# A helical minibinder against an IDEAL domain protein

How do you grip a surface made largely of arginine and lysine? Their side chains are long, flexible and comfortable in water, so a binder that covers them has to make up for the water it displaces. That is the problem posed by our target, an IDEAL domain-containing protein from Bacillota. Its site is mostly helical, with leucines and a few aspartates among the basic residues, and beside them a loop carrying asparagines and a tyrosine.

Here is the target: MSIETRQEKFRRIAEKRMTRIFLDMNLIANLSNRNNYMYSNQEVEGFFRAYKAKGKEVRAYFESETSVKQPLSTSFSFSYNNENSGNNNLREVKNTKFKSIAEKRMTRIFLDMNLIANLSNKKNYNYTAQEIDELFQAYENKGKEIKKYFDPLKEEFTFLN

And here is the starting design, a minibinder of 91 residues: MTREEMDDLLHELYEKSAKVAERVEKALDASDDEDDIAELFKLIDELDNALSEIIALFVNENYDAEYHQAKKDDIKARFEDVVARFEEVIS

Predicted starting complex, target first:
């Protein structure tokens, strides 16, 4: 029967929205399976670069009110060429599936991040600098966690010393 | 339906969909049957389309209770259809 404060409301809603981002990033990890999907290092780097850039875009909404804020991006697509279009070999099919699914999942991540940006409105919410640091650090850590799924398997061991 | 209630529903659907998607991905990895593989990929696509539609609806500033309810019902039916088709593939 306690009334929720603006800070408690911020925390509760931010947790739900970031949890959805985590769920979509977990699904991104499934795309690392080369039995079912094909992708290039350039595509992986571009995807995670966009993920990081989105974090910076949204974090700016929590900084000084005198800062000029960029419009929130609403979708993600690979910057791609048409050379793979119309080719039906298995590698192209797996790459088309990878790109299509990754675009949908990252676009959802962008939309949830935009909803997180809405929490910067001090009329409705309150938050501390520490809470903002924690939130965006979790976002960054999740990106690093999932990117590791796309690393090549180690084939050798050598001693460093 | 309030925006908070819609946010709670969105969260529930994301969690349920993630569990189904994980099972579908495992089945995909284990399958050798080309027809089953094709169906499993369709199920992945349909799950992602449903989630993308519901979150796009949630971010829309214009609420229409009748439209939102109809869309909610459509998405729930599509999710249930995906689950039923998945169970058929693995049976």

Every structure and effect we discuss comes from a computer model's prediction and assessment of the interface, with nothing measured.

The binder meets the site with two helices. Helix 1 runs from the target's R12 out to the loop around its Y37, while helix 2 lies mainly along the target's K97 to L115. At each step we make one or two substitutions in the working design, meaning the best design so far, and compare the variant against it.

## The two contact helices and the basic surface

We begin on helix 1 with E25D. The binder's glutamate rests against the target's N30 and Y37 and forms a hydrogen bond to that tyrosine. Aspartate keeps the charge and is one methylene shorter. The substitution is predicted to be severely damaging, and the binder can no longer be placed reliably. Perhaps a carboxylate held closer to the backbone is poorly accommodated here, but we have no new contacts to confirm that.

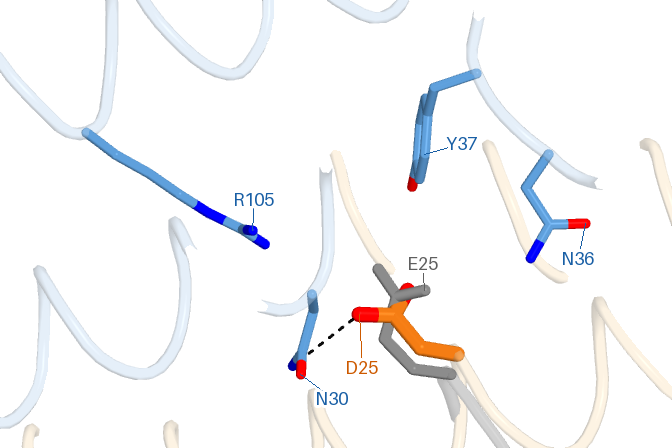
E25D near the target's N30, N36, Y37 and R105, with the old side chain in gray, the new one in orange and target residues in blue. Each close-up shows one of several predicted models, with close polar atoms joined by dashes; the text follows the consensus of the predictions, so the two can differ.

Now cross to helix 2 for S52D. This serine lies against the target's R108 and hydrogen-bonds to it. The result is computed to be unfavorable. The binder adopts a different pose, in which D52 forms salt bridges with the target's K16 and R20. A plausible reading is that the spot beside R108 suits a small, neutral hydroxyl, and that new salt bridges elsewhere do not make up for the original arrangement.

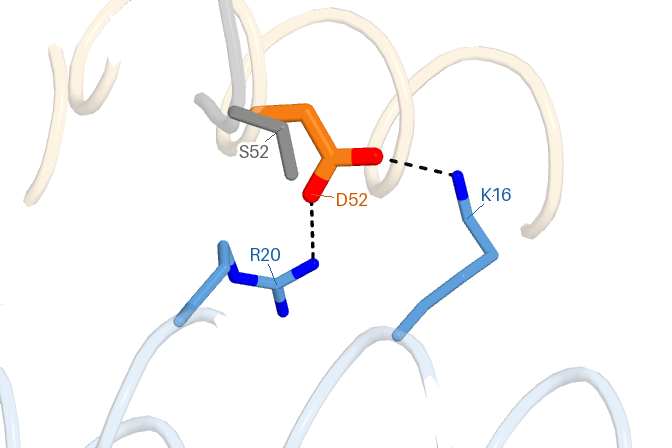
S52D with the target's K16 and R20, the old binder laid onto the new pose.

Next comes a pair, D48K/V59I. The binder's D48 forms salt bridges with the target's R105 and R108, along with a backbone hydrogen bond to R108, and V59 touches the target's L115. Together the substitutions are predicted to be highly damaging, leaving no dependable pose. The natural suspect is a positive lysine placed between two arginines, although this step cannot separate it from the extra bulk of isoleucine.

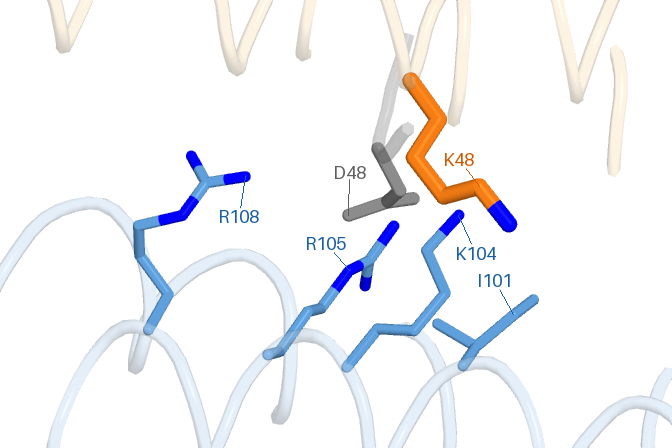
D48K among the target's I101, K104, R105 and R108.

H11W/S52Q enlarges a side chain on each helix. The histidine sits against the target's K16 and T19, and the serine, as we saw, engages R108. This combination is computed to be strongly unfavorable, and the complex has no well-defined arrangement. Crowding at either position could be responsible, so we cannot yet divide the blame.

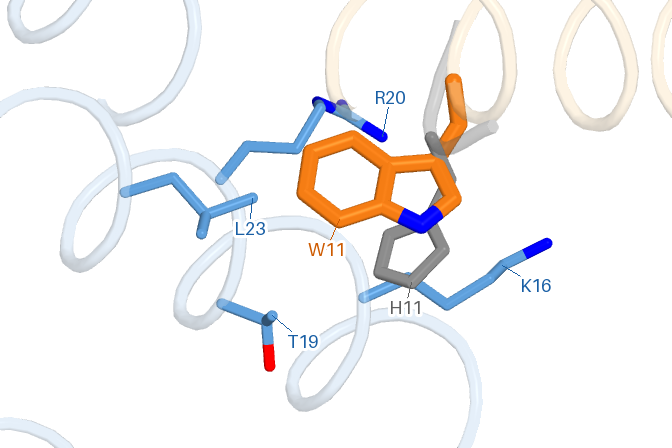
H11W near the target's K16, T19, R20 and L23, the variant laid onto the earlier design's pose.

What about Y14L? The binder's tyrosine leans on the target's R20, and leucine offers a nonpolar surface with neither ring nor hydroxyl. On its own, this substitution is predicted to be very damaging. No trustworthy pose remains. Arginine's flat guanidinium group often pairs well with an aromatic ring, so we may infer that a branched aliphatic chain is a poor stand-in.

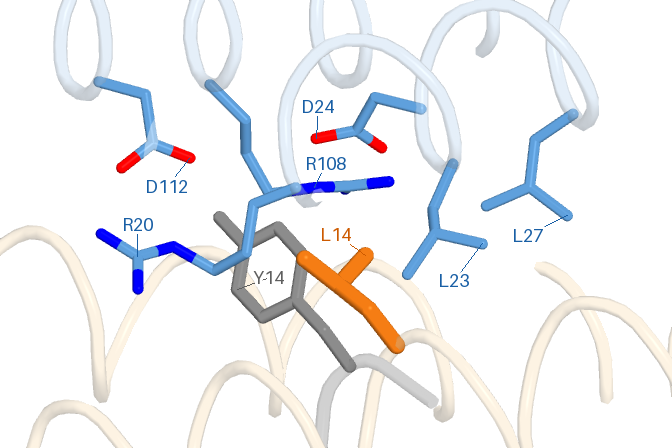
Y14L surrounded by the target's R20, L23, D24, L27, R108 and D112.

With D7W/L51E, we remove an acid from helix 1 and add one to helix 2. D7 makes salt bridges to the target's K16, R17 and R20, while L51 lies against the target's R108. The pair is computed to be deeply unfavorable, with the binder's position left uncertain. The cost could come from the lost salt bridges, from the loss of nonpolar cover for R108, or from both.

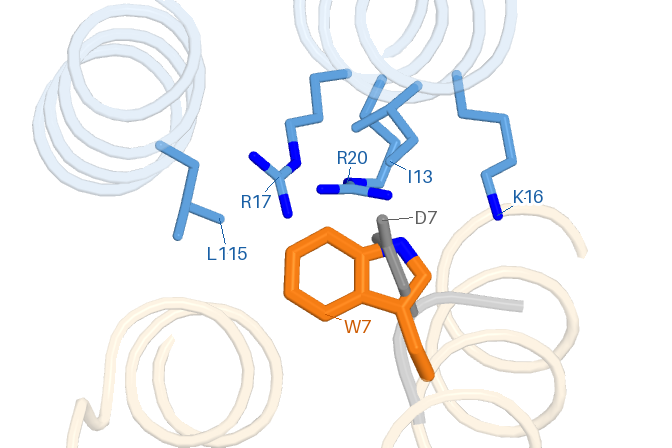
D7W near the target's I13, K16, R17, R20 and L115, the variant superposed on the earlier design's pose.

D48E lengthens the acid that pairs with the target's R105 and R108. It is predicted to be tolerated, about level with the working design, which therefore keeps its aspartate. But notice that the pose changes: E48 now forms salt bridges with the target's R17 and R20. The acid seems to find comparable partners in another pair of arginines, so a similar outcome need not mean a similar interface.

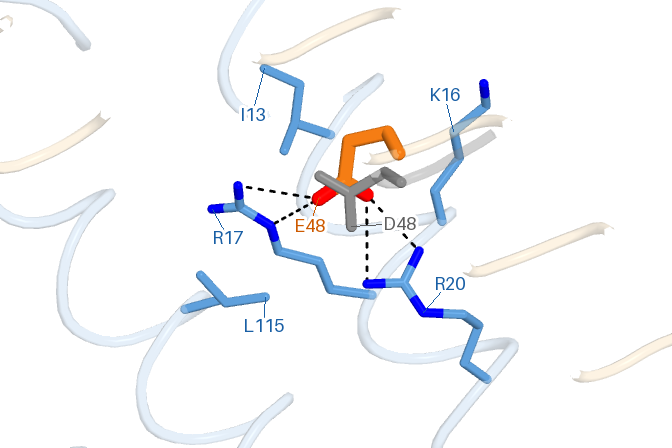
D48E with the target's I13, K16, R17, R20 and L115, the old binder overlaid on the new pose.

Y14W replaces the tyrosine resting on the target's R20 with a larger aromatic. The computed effect is unfavorable. Again the binder sits differently, with W14 against the target's R108, L111 and D112. The penalty is milder than with leucine, which suggests that a ring supplies part of what this position needs, and that tyrosine's size or hydroxyl supplies the rest.

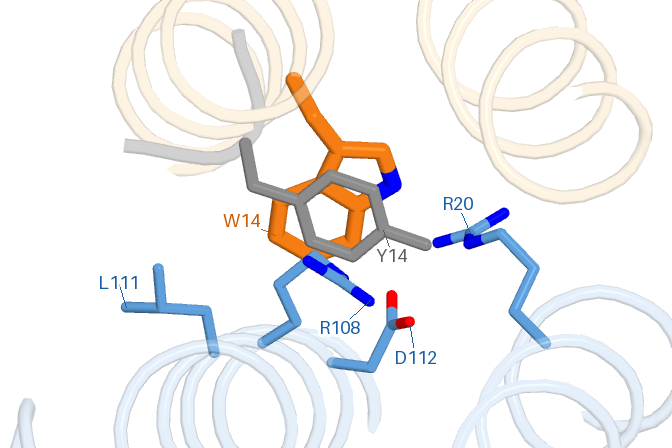
Y14W with the target's R20, R108, L111 and D112, the old binder laid onto the new pose.

Now take S52Q by itself, replacing the serine that hydrogen-bonds to the target's R108. This is predicted to be damaging. Glutamine still touches R108, but the hydrogen bond is gone. Elsewhere, the binder's Y14 gains hydrogen bonds to the target's D24 and R108, and its E15 meets L23, while its D7 loses salt bridges to R17 and R20 and its L10 leaves R20.

Serine's short reach probably matters, since both replacements fare worse. The earlier H11W/S52Q pair suffers more than S52Q alone, so the tryptophan likely adds harm of its own there.

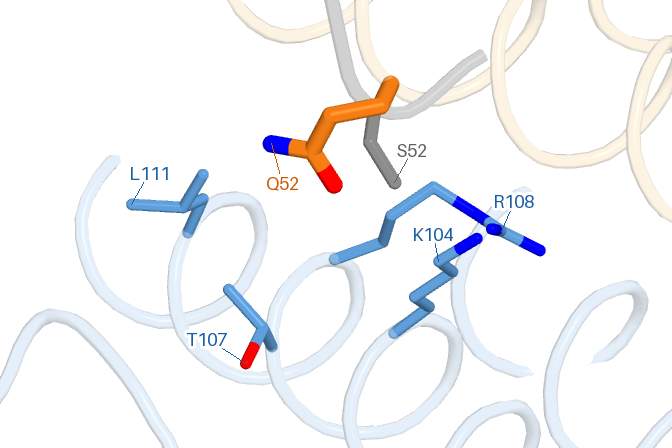
S52Q beside the target's K104, T107, R108 and L111.

## Around the target's loop

Still working from the starting sequence, we come to F41N. This phenylalanine on helix 2 contacts the target's Y37 and K97, and asparagine is smaller and polar. The substitution is predicted to be advantageous, and it enters the working design.

N41 hydrogen-bonds to K97. Farther away, the binder's H11 now lies against the target's R20 and hydrogen-bonds to it, and Y14 bonds to the target's D24. The binder's D7 gives up its salt bridges to R17 and R20, and L10 loses touch with R20. A small polar residue may suit this edge better and let helix 1 settle differently. Several of those shifts also accompany S52Q, however, so they cannot by themselves explain the gain.

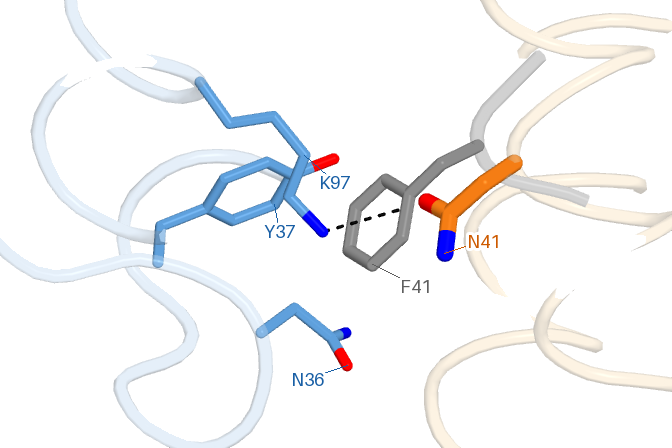
F41N near the target's N36, Y37 and K97.

L28D puts a carboxylate where the binder's leucine meets N36 in the target's loop. It is computed to be highly unfavorable, and no reliable placement emerges. The two side chains branch alike, so chemistry is the likelier cause: leucine can lie against the loop cheaply, whereas aspartate would have to shed tightly held water beside an uncharged partner.

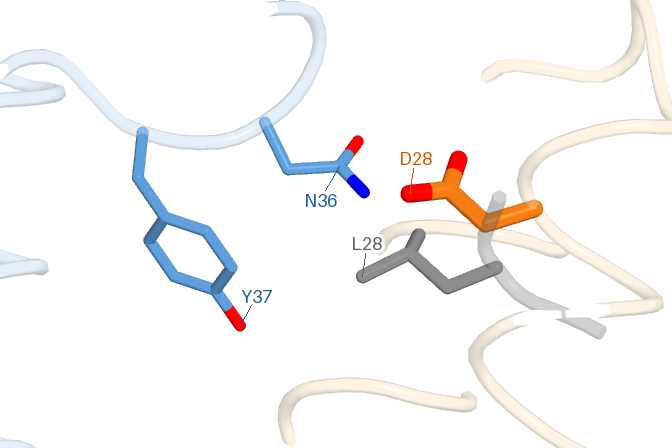
L28D by the target's N36 and Y37, the variant laid onto the earlier design's pose.

One residue along, D29A removes an aspartate that hydrogen-bonds to the target's N33 and N36. Here the computed effect is favorable, and A29 joins N41 in the working design. Alanine only grazes the target's N33, N35 and N36, so the contacts do not explain the improvement. Alanine may stabilize the helix, and exposed hydrogen bonds are often worth little when water can replace them.

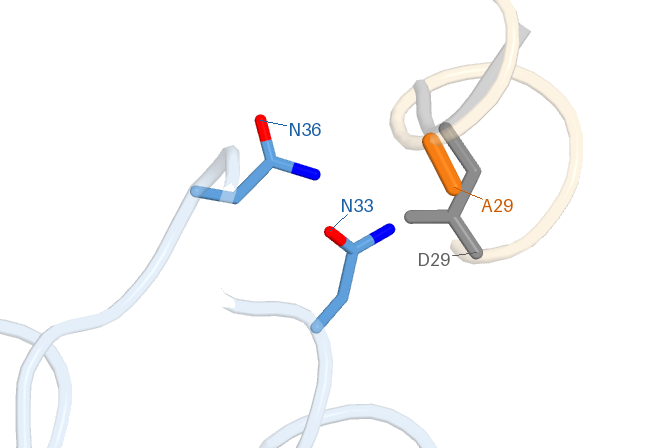
D29A next to the target's N33 and N36.

E25S/I55M alters both helices. In the working design, E25 touches the target's N30, hydrogen-bonds to Y37 and forms a salt bridge with R105, while I55 rests on the target's R108 and L111. The pair is predicted to be advantageous, and we carry both substitutions forward.

S25 keeps only the contact with N30, and the binder's E22 loses its hydrogen bond to that residue. M55 reaches the target's D112 as well as R108 and L111. Flexible methionine may fit this surface better, and serine may avoid the close-held charge we suspect in E25D. Neither is tested alone, so the credit belongs to the pair.

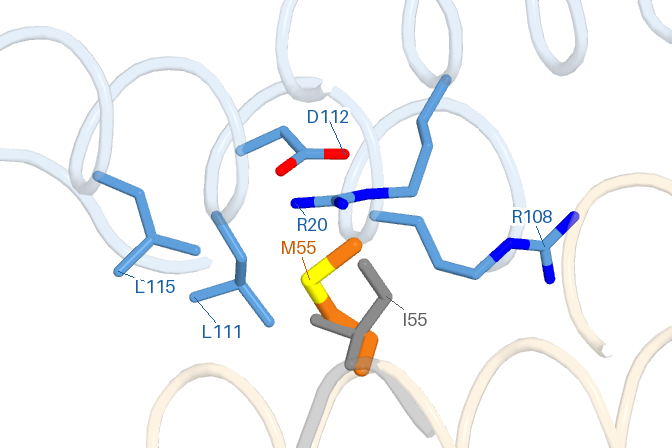
I55M among the target's R20, R108, L111, D112 and L115.

## The rim and the center of the interface

E4I takes us to the beginning of helix 1. The binder's glutamate forms a salt bridge with the target's R12, but also sits near the like charge of the target's own E4. Isoleucine is predicted to be tolerated, with no real change, and we keep the glutamate. I4 makes no lasting contact with the target. Losing an attraction and a repulsion together may roughly cancel out.

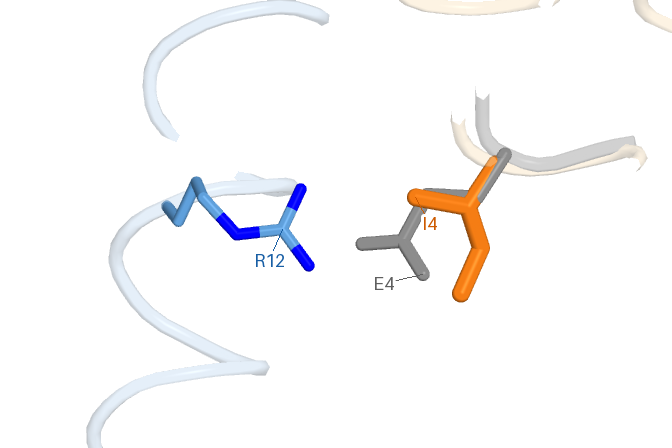
E4I beside the target's R12.

Back in the center, consider Y14E. By now the tyrosine nestles among the target's R20, D24 and R108, with hydrogen bonds to the latter two. Glutamate is computed to be severely unfavorable, giving no credible pose. Despite the nearby arginines, it lacks the ring and would probably be repelled by D24. All three replacements point toward a need for tyrosine's particular combination of ring and hydroxyl.

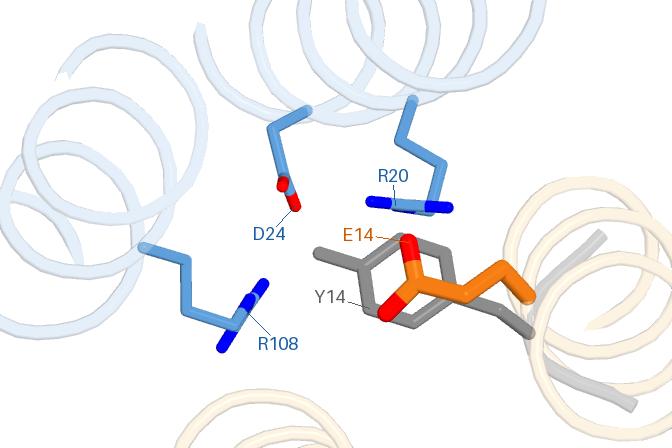
Y14E with the target's R20, D24 and R108, the variant overlaid on the earlier design's pose.

L28D comes up again, now with S25 and A29 as neighbors in place of two acids. The leucine still contacts the target's N36. Once more the predicted effect is very damaging, and the binder cannot be positioned with any certainty. Repulsion from those former neighbors is thus unlikely to be the whole explanation, which strengthens the case for a nonpolar contact here.

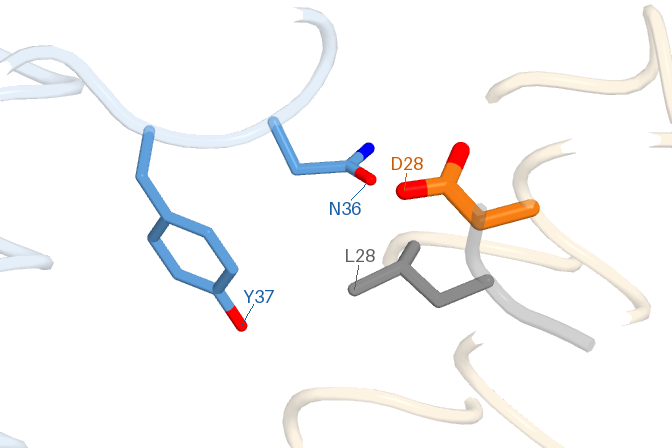
L28D near the target's N36 and Y37, the variant superposed on the earlier design's pose.

On helix 2, N49Q lengthens an amide that hydrogen-bonds to the target's K104. The effect is computed to be essentially neutral, so asparagine stays. Q49 makes the same hydrogen bond, presumably because a flexible lysine can accommodate either length.

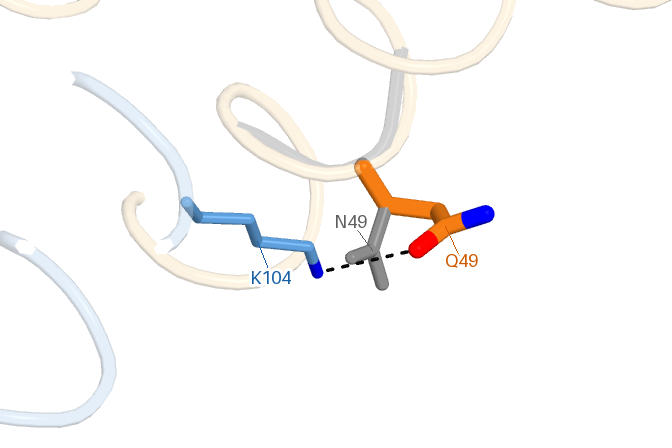
N49Q beside the target's K104.

Next door, D48W puts a large aromatic in place of the acid that bridges the target's R105 and R108. This is predicted to be strongly damaging, and no convincing complex results. Tryptophan can stack with arginine, but here that apparently cannot replace the charge pairing, and its bulk may also clash. Of the replacements tried at this position, only the acidic one holds level.

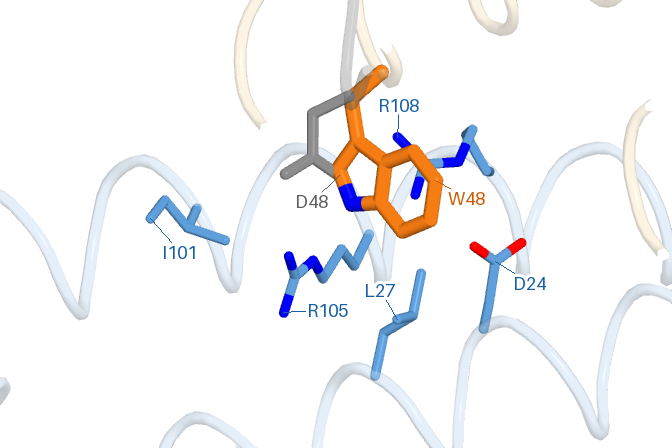
D48W among the target's D24, L27, I101, R105 and R108.

## The interface as a whole

The best design overall carries E25S/D29A/F41N/I55M. It is computed to be far more favorable than the start, and its interface is predicted with confidence.

Its sequence is: MTREEMDDLLHELYEKSAKVAERVSKALAASDDEDDIAELNKLIDELDNALSEIMALFVNENYDAEYHQAKKDDIKARFEDVVARFEEVIS

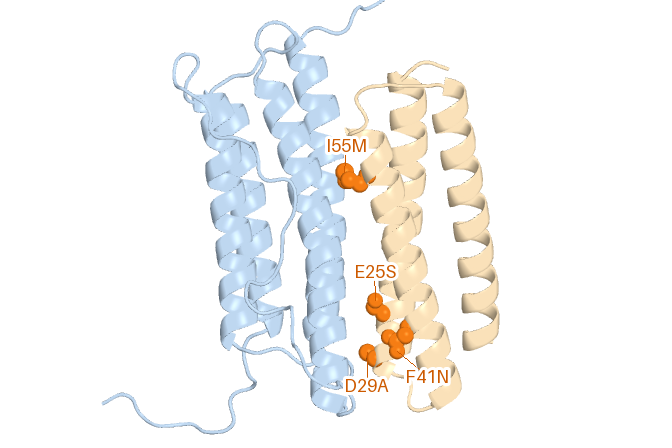
The whole final complex, with the target in pale blue, the binder in pale orange and the side chains that differ from the start as orange spheres.

So what does this target want from a binder? In the center, the predictions favor tyrosine at position 14, lying against the target's R20 and hydrogen-bonding to D24 and R108. They favor an acid at 48, where aspartate pairs with the target's R105 and R108, and a small serine at 52, also bonded to R108. The binder's H11, L51 and M55 pack around these, though the evidence for each comes from paired substitutions.

Toward the loop, the predictions favor leucine at 28 against the target's N36, with small, uncharged residues nearby: alanine at 29, asparagine at 41 and, in combination with M55, serine at 25. Positions 4 and 49 appear more forgiving.

The choices predicted to be damaging are replacing the tyrosine at 14, giving up the negative charge at 48, enlarging 52, and putting aspartate at 25 or 28. Even on a surface this basic, the predictions favor negative charge only in particular places, with aromatic, nonpolar and small neutral side chains doing much of the remaining work.